Client: One arginine in a target loop meets both chains of my antibody Fv. The target is a winged helix-turn-helix transcriptional regulator from Halobacteria.

Target sequence: MPGEAEDNGLSDEELDLYGYVSSSKRRVSVVTALKDNPMTPKQVAESADIRLNHVSNVLSELSDEALVTCINPHRKRGRVYRLTEVGDRVSKKVIQNE

Starting Fv: VH: EVKLVESGGGLVKLGGSLKLSCAASGFTFSDYGMSWVRQTPEKRLELVAAIIADGSKTYYPDTVKGLFTISRDNAKNTLYLQMSRLKSEDTALYYCTRELEEEDDLGDLAYWGQGTSVTVSS VL: DIVLTQSTSSLSASLGDRVTITCRASQDIFGNLSWYQQRPDGTVKLLIYYADNLVSGVPSRFSGSGSGTDYSLTITNLEQEDIATYFCQQTFELGPDTFGGGTKLEIK

Folding the sequences together gives this model.
Amino acid sequence: MPGEAEDNGLSDEELDLYGYVSSSKRRVSVVTALKDNPMTPKQVAESADIRLNHVSNVLSELSDEALVTCINPHRKRGRVYRLTEVGDRVSKKVIQNE
Amino acid sequence: EVKLVESGGGLVKLGGSLKLSCAASGFTFSDYGMSWVRQTPEKRLELVAAIIADGSKTYYPDTVKGLFTISRDNAKNTLYLQMSRLKSEDTALYYCTRELEEEDDLGDLAYWGQGTSVTVSS
Amino acid sequence: DIVLTQSTSSLSASLGDRVTITCRASQDIFGNLSWYQQRPDGTVKLLIYYADNLVSGVPSRFSGSGSGTDYSLTITNLEQEDIATYFCQQTFELGPDTFGGGTKLEIK
């Protein structure tokens, strides 16, 4: 399995998160939308072609697992999300295996 | 009617301290975030502190962090700004401001007081 | 830090005119842009939040637009009471440079 070593160096906790994300098409779609840019929930919904309320639920789920974070949490509206460092590592693995 | 009245400004020497107050009325004070904004003699506006409705979280720009302290007494409907080690660049008109939206939304400053003037002299 | 630039510091116009005041951010602020009016007596009012949302009670001749880094405030049918300095504010990050430098509007 060439190329598996350092790039597949997810911790046991990160491997569990990989499974968590991979088990849901919506979670996969949301992390894929966020892989290159921070986005609002509306932008994620448009990019992933998912209804806004589902995007909000998935962002909440991913935030609870520290895979995404809100970069302007002092705002009630217009919040922008990005992948955390863990989220970026996990999502790269998820995207590679699609 | 939303009303914000600042007080406590005045002339203070370099390195001195001053505490500003803002009396709020006409709304449920504990429902809203509050901020202090100053206007310099050059007419530039600068946010100097913000506090959420229940007072549990505060925000400061790096220029005043560790020097200014925002606080609120929700039982007295009063916002405070404690300033210490004052410098000439702290000379400004200091406004008390209330957020547009209830709870944890900081940024849109819907209501402004008249301001209280602070002059820092050598 | 996010820098807001209002490239025009002073503007003269006639009653009834349409004027546009611009504000540029040094990075994408995702529509987190507000506009304020400061009258000569020092009274400050919020006009627009989230780039294009008019605050209740503000006359409909005021409007906001823009996205990304480029934002505008437009005043149509200019009235005497519109003599003021207009400030943009970025609401994406909290910091000392959250406001633009202001644009002073005068009536000829």

Consultant: That is target R75, numbering sequentially along each chain. It forms salt bridges with heavy-chain D105 and D108, and hydrogen bonds with heavy-chain L106 and light-chain N32 and T91. The structures here are modeled, so every binding effect is a prediction too.

Client: In the first trial, does heavy-chain E103G raise binding?

Consultant: It doesn't; predicted binding is flat. Glutamate and glycine both only graze target K76, so this CDR-H3 side chain seems dispensable. The starting design remains the current lead.

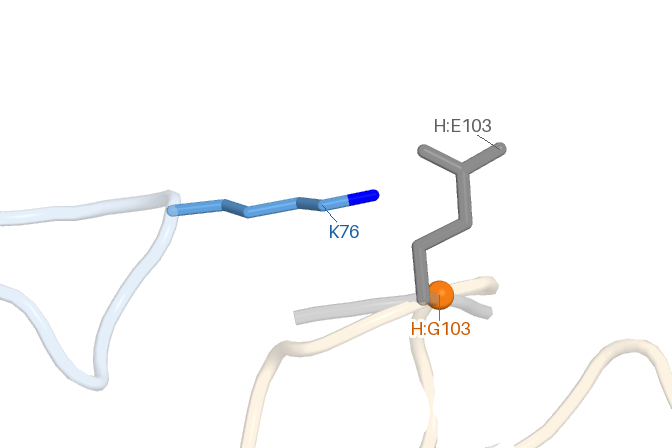
Heavy-chain E103G near target K76, with old side chains gray, new ones orange and target residues blue. Dashes in these pictures mark polar contacts in a single prediction; the text goes by what most predictions agree on, which may be fewer bonds.

Client: Does heavy-chain D104N with light-chain D97S hurt or help?

Consultant: Neither, in the model. Heavy-chain 104 still skims target H74 and K76, and now R75, while light-chain 97 makes no lasting contact either way. Neither substitution is kept.

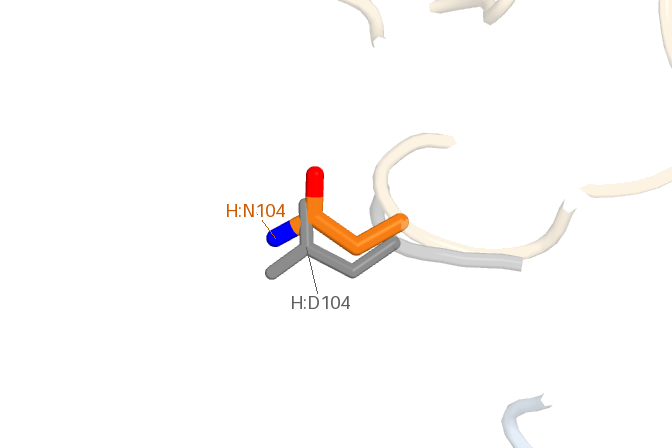
Heavy-chain D104N, with no target residue near enough to draw.

Client: Does light-chain F30P/L94Y improve binding?

Consultant: No, predicted binding is far worse. Light-chain F30 rests against target P38 and V80, and L94 against target H74. The variant has no reliable placement, so lost nonpolar packing is only an inference.

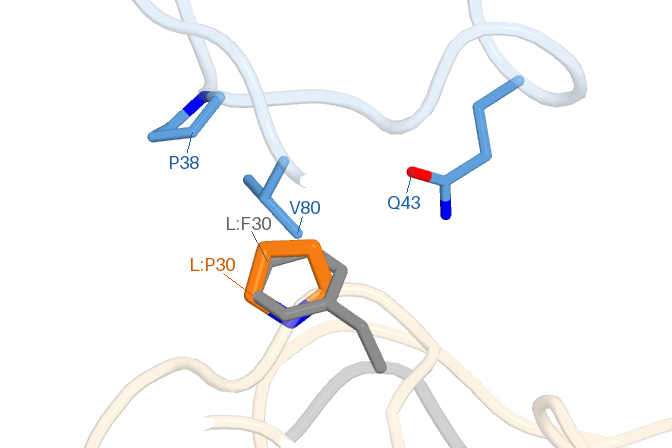
Light-chain F30P beside target P38, Q43 and V80.

Client: Would heavy-chain E101Q with light-chain T91M strengthen the grip?

Consultant: No, the modeled grip weakens. Glutamine lacks the charge for the salt bridge to target R77, and methionine lacks threonine's hydroxyl for bonding to target R75. Either could matter, and the new pose is uncertain.

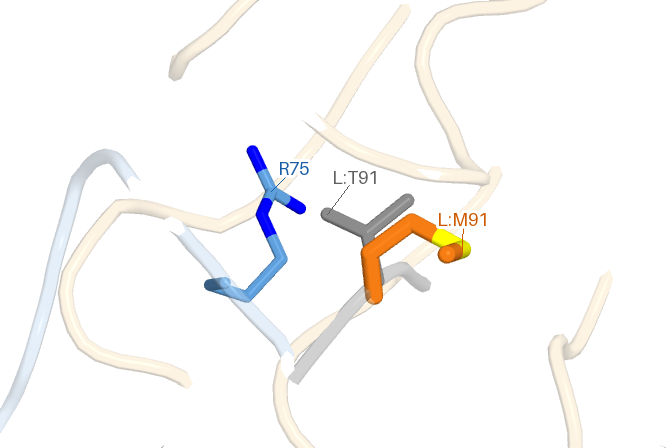
Light-chain T91M beside target R75.

Client: Summarise the consequence of heavy-chain D104N with light-chain F92W.

Consultant: Sharply reduced predicted binding, with no dependable pose. D104N was tolerated in another pairing, so suspicion falls on tryptophan. Light-chain F92 fits against target I71, N72 and V80, where a larger ring may lack room.

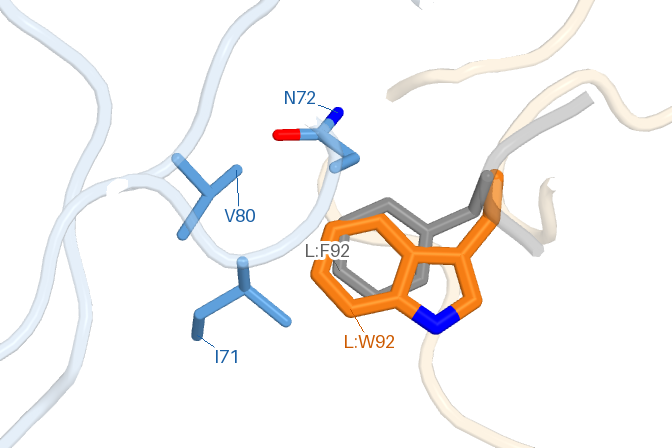
Light-chain F92W beside target I71, N72 and V80.

Client: Is light-chain F30S/Y49F enhancing, neutral or detrimental?

Consultant: Strongly detrimental, as computed. Framework Y49 only brushes target R77, while serine would leave target P38 and V80 largely uncovered. That is the likelier cause, though the pair is unseparated and its placement unclear.

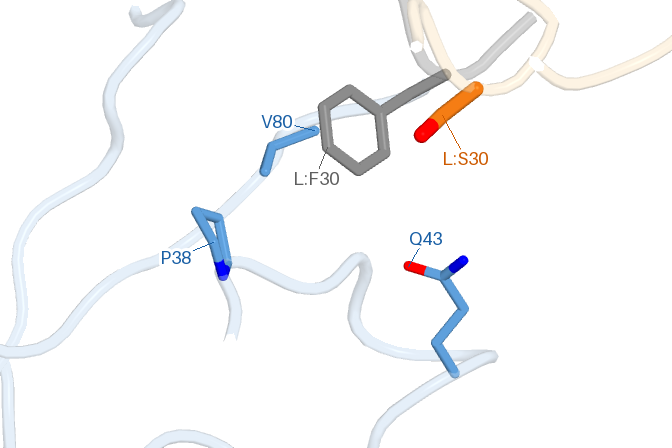
Light-chain F30S, overlaid on the earlier pose, beside target P38, Q43 and V80.

Client: Does heavy-chain E102I/D104S raise binding?

Consultant: It doesn't; it lowers predicted binding. Both original residues lie at the fringe, near target K76, and the variant's pose is unsettled. The contacts don't explain this loss.

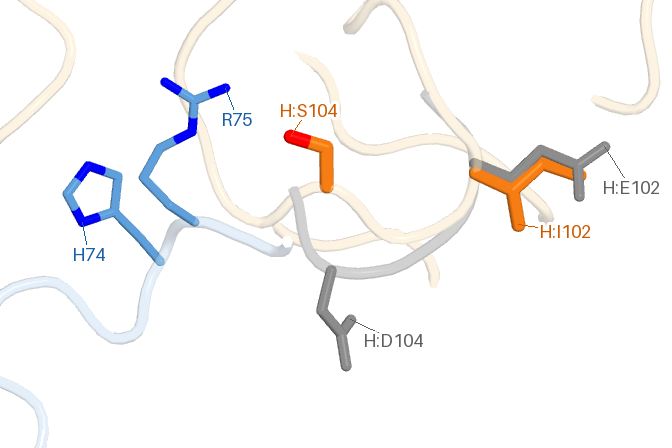
Heavy-chain E102I/D104S, overlaid on the earlier pose, near target H74 and R75.

Client: Does light-chain N32P/Y50R hurt or help?

Consultant: It hurts badly in the prediction, leaving no trustworthy pose. Proline cannot reproduce asparagine's hydrogen bond to target R75. Arginine replaces a ring lying against target R77 and G78, and might be repelled by that basic loop.

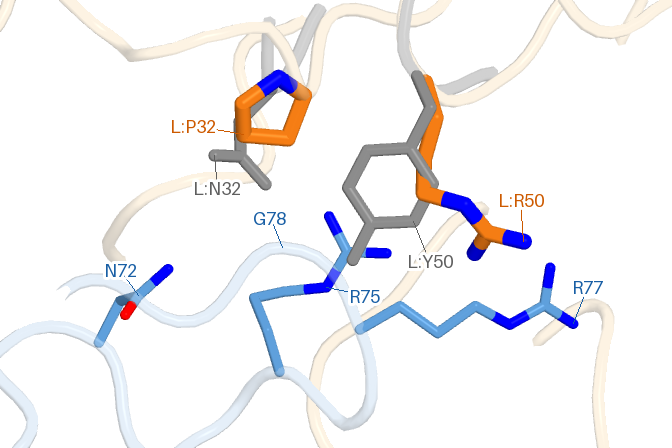
Light-chain N32P/Y50R, overlaid on the earlier pose, beside target N72, R75, R77 and G78.

Client: Does light-chain T91D/F92S improve binding?

Consultant: No, modeled binding is much worse, and the placement is doubtful. Aspartate might seem a natural partner for target R75, but it disturbs threonine's existing hydrogen bond, while serine gives up the bulk against target I71, N72 and V80.

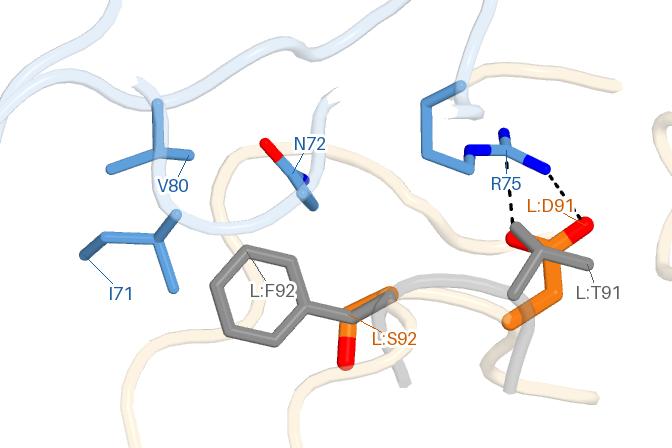
Light-chain T91D/F92S beside target I71, N72, R75 and V80.

Client: Would light-chain F30N strengthen the grip?

Consultant: No, the predicted grip weakens greatly, with no secure pose. This substitution stands alone, so it ties the loss to that position. A small polar amide is presumably a poor cover for nonpolar target P38 and V80.

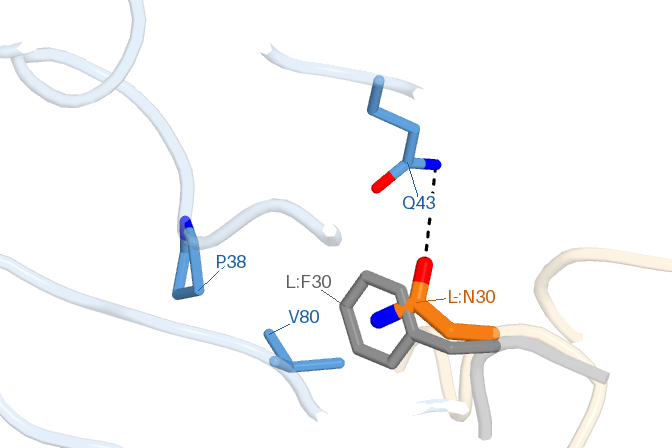
Light-chain F30N beside target P38, Q43 and V80.

Client: What follows from heavy-chain D104Q/L106Q?

Consultant: Greatly reduced binding is predicted, without a clear pose. Heavy-chain D104 is peripheral, and L106 bonds to target H74 and R75 through its backbone, which glutamine retains. The contacts give no direct explanation; the loop's shape may change.

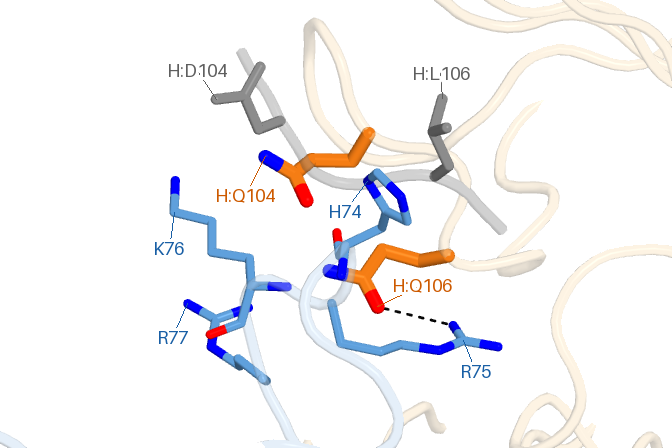
Heavy-chain D104Q/L106Q beside target H74, R75, K76 and R77.

Client: How would you classify light-chain F30E/L94F?

Consultant: Highly detrimental in the model, which cannot place it reliably. Glutamate brings charge to nonpolar target P38 and V80. Phenylalanine's fit against target H74 can't be judged, since every variant lacking light-chain F30 has fared poorly. The starting design still leads.

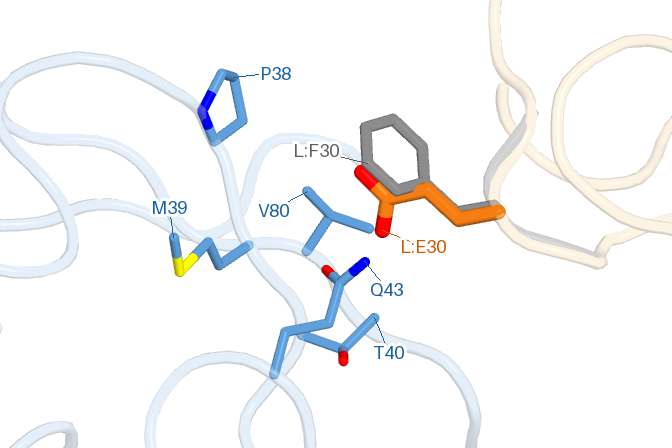
Light-chain F30E, overlaid on the earlier pose, beside target P38, M39, T40, Q43 and V80.

Client: Does light-chain E93I raise binding?

Consultant: It does, by prediction, and becomes the current lead. Glutamate only grazed target H74; isoleucine also brushes target I71, and light-chain F30 gains packing against target T40. A nonpolar side chain may suit this edge and help neighboring residues settle.

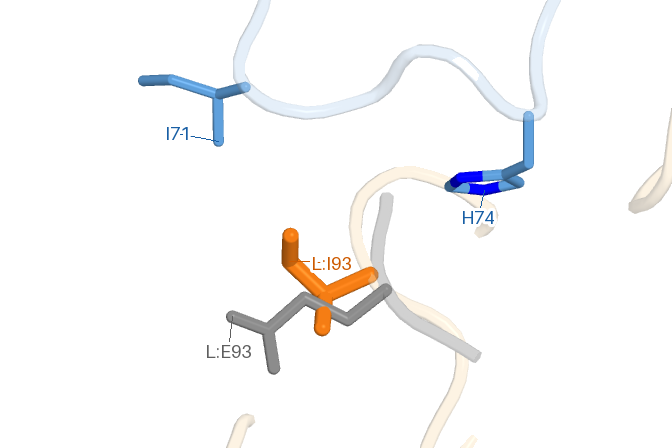
Light-chain E93I beside target I71 and H74.

Client: On that lead, does heavy-chain E101D/E103G hurt or help?

Consultant: It helps predicted binding, and both substitutions carry forward. Aspartate keeps the salt bridge to target R77, while glycine still just skims target K76. Heavy-chain D108 now also bridges to R77, light-chain Y50 packs against it, and the light-chain T91 backbone bonds to target R75. E103G alone was neutral earlier, so the shorter acid may be repositioning R77, though the two could cooperate.

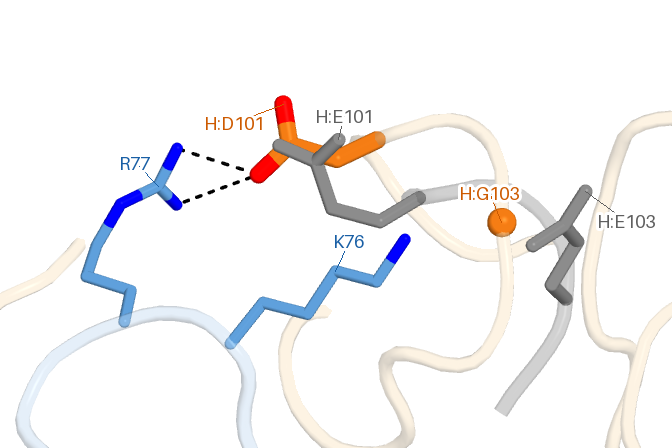
Heavy-chain E101D/E103G beside target K76 and R77.

Client: Does light-chain N32Q/T91V improve binding?

Consultant: No, computed binding is far worse. In the current lead, light-chain N32 bonds to the backbone of target G78; glutamine keeps that and reaches target R75 and R77 too. But valine only packs against R75, losing threonine's hydrogen bonds, and heavy-chain D108 loses its bridge to R77. The added contacts apparently cannot compensate.

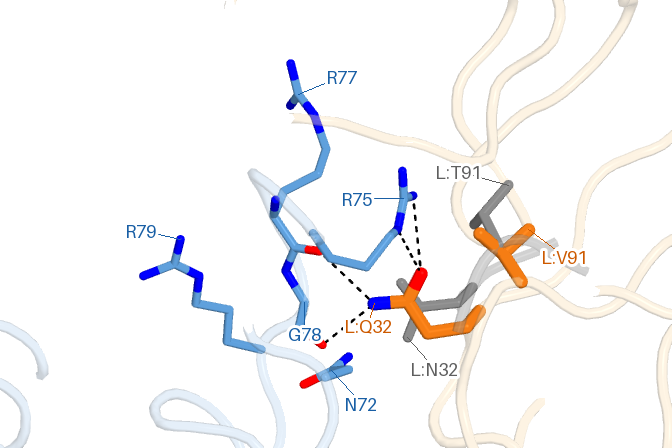
Light-chain N32Q/T91V beside target N72, R75, R77, G78 and R79.

Client: Would heavy-chain D108L with light-chain L94V strengthen the grip?

Consultant: No, the modeled grip is much weaker. Leucine forfeits the salt bridges to target R75 and R77, and the shorter valine loses steady contact with target H74. Hydrogen bonds from heavy-chain L106 to H74 and light-chain T91 to R75 also disappear, suggesting these interactions support one another.

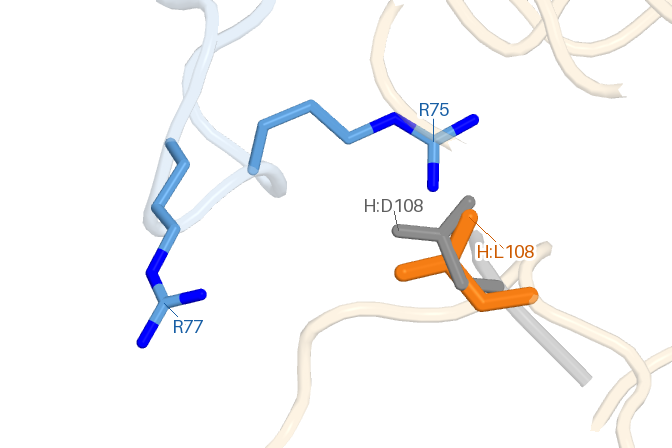
Heavy-chain D108L beside target R75 and R77.

Client: Summarise the consequence of light-chain F92L/I93F.

Consultant: Enhanced predicted binding, giving a new lead. Leucine keeps the packing against target N72 but lets go of I71 and V80. The neighboring phenylalanine now presses against target I71, which isoleucine only brushed. Shifting the ring along CDR-L3 may give a better fit, though neither substitution can be credited alone.

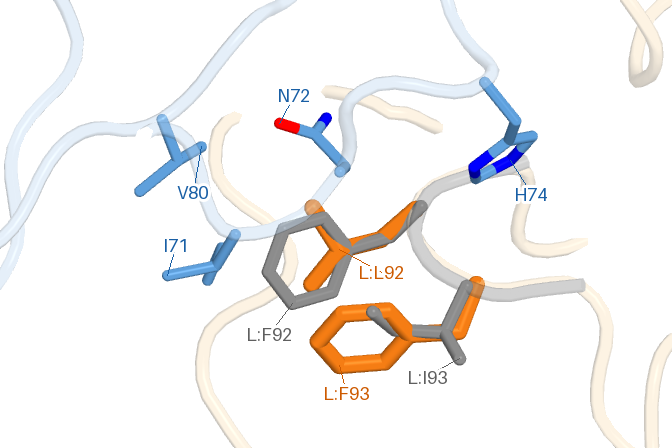
Light-chain F92L/I93F beside target I71, N72, H74 and V80.

Client: Which design is best overall?

Consultant: That one, carrying heavy-chain E101D/E103G and light-chain F92L/E93F. It is predicted to bind far better than the start, with moderate confidence in its interface.

Final Fv: VH: EVKLVESGGGLVKLGGSLKLSCAASGFTFSDYGMSWVRQTPEKRLELVAAIIADGSKTYYPDTVKGLFTISRDNAKNTLYLQMSRLKSEDTALYYCTRELDEGDDLGDLAYWGQGTSVTVSS VL: DIVLTQSTSSLSASLGDRVTITCRASQDIFGNLSWYQQRPDGTVKLLIYYADNLVSGVPSRFSGSGSGTDYSLTITNLEQEDIATYFCQQTLFLGPDTFGGGTKLEIK

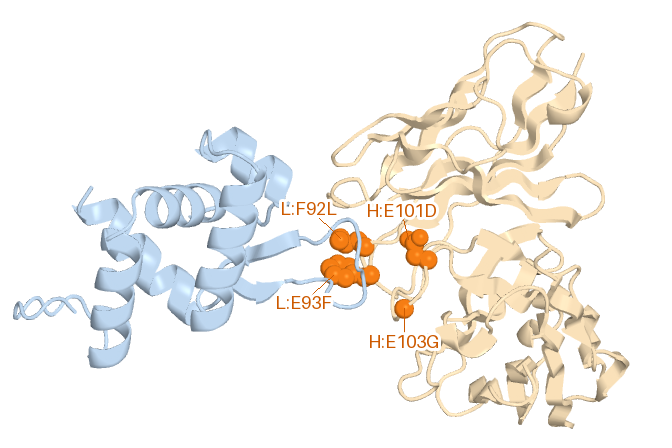
The final complex, with the target pale blue, the binder pale orange and side chains differing from the start as orange spheres.

Client: So what does this target want from a binder?

Consultant: The predictions favor acids around its basic loop: aspartates at heavy-chain 101, 105 and 108 meet target R75 and R77. Light-chain T91 and N32 supply compact hydrogen-bonding groups for target R75 and G78, and light-chain Y49 and Y50 lie against R77.

Beside that loop, they favor nonpolar packing: light-chain F30 over target P38, T40 and V80, L92 against N72, F93 against I71, and L94 against H74. Heavy-chain 103 needs no side chain.

The clearest thing to avoid is replacing light-chain F30 with a polar residue. Paired substitutions also warn against neutralizing heavy-chain 101 or 108, replacing heavy-chain L106 or light-chain N32, Y50 or T91, and putting tryptophan or serine at light-chain 92.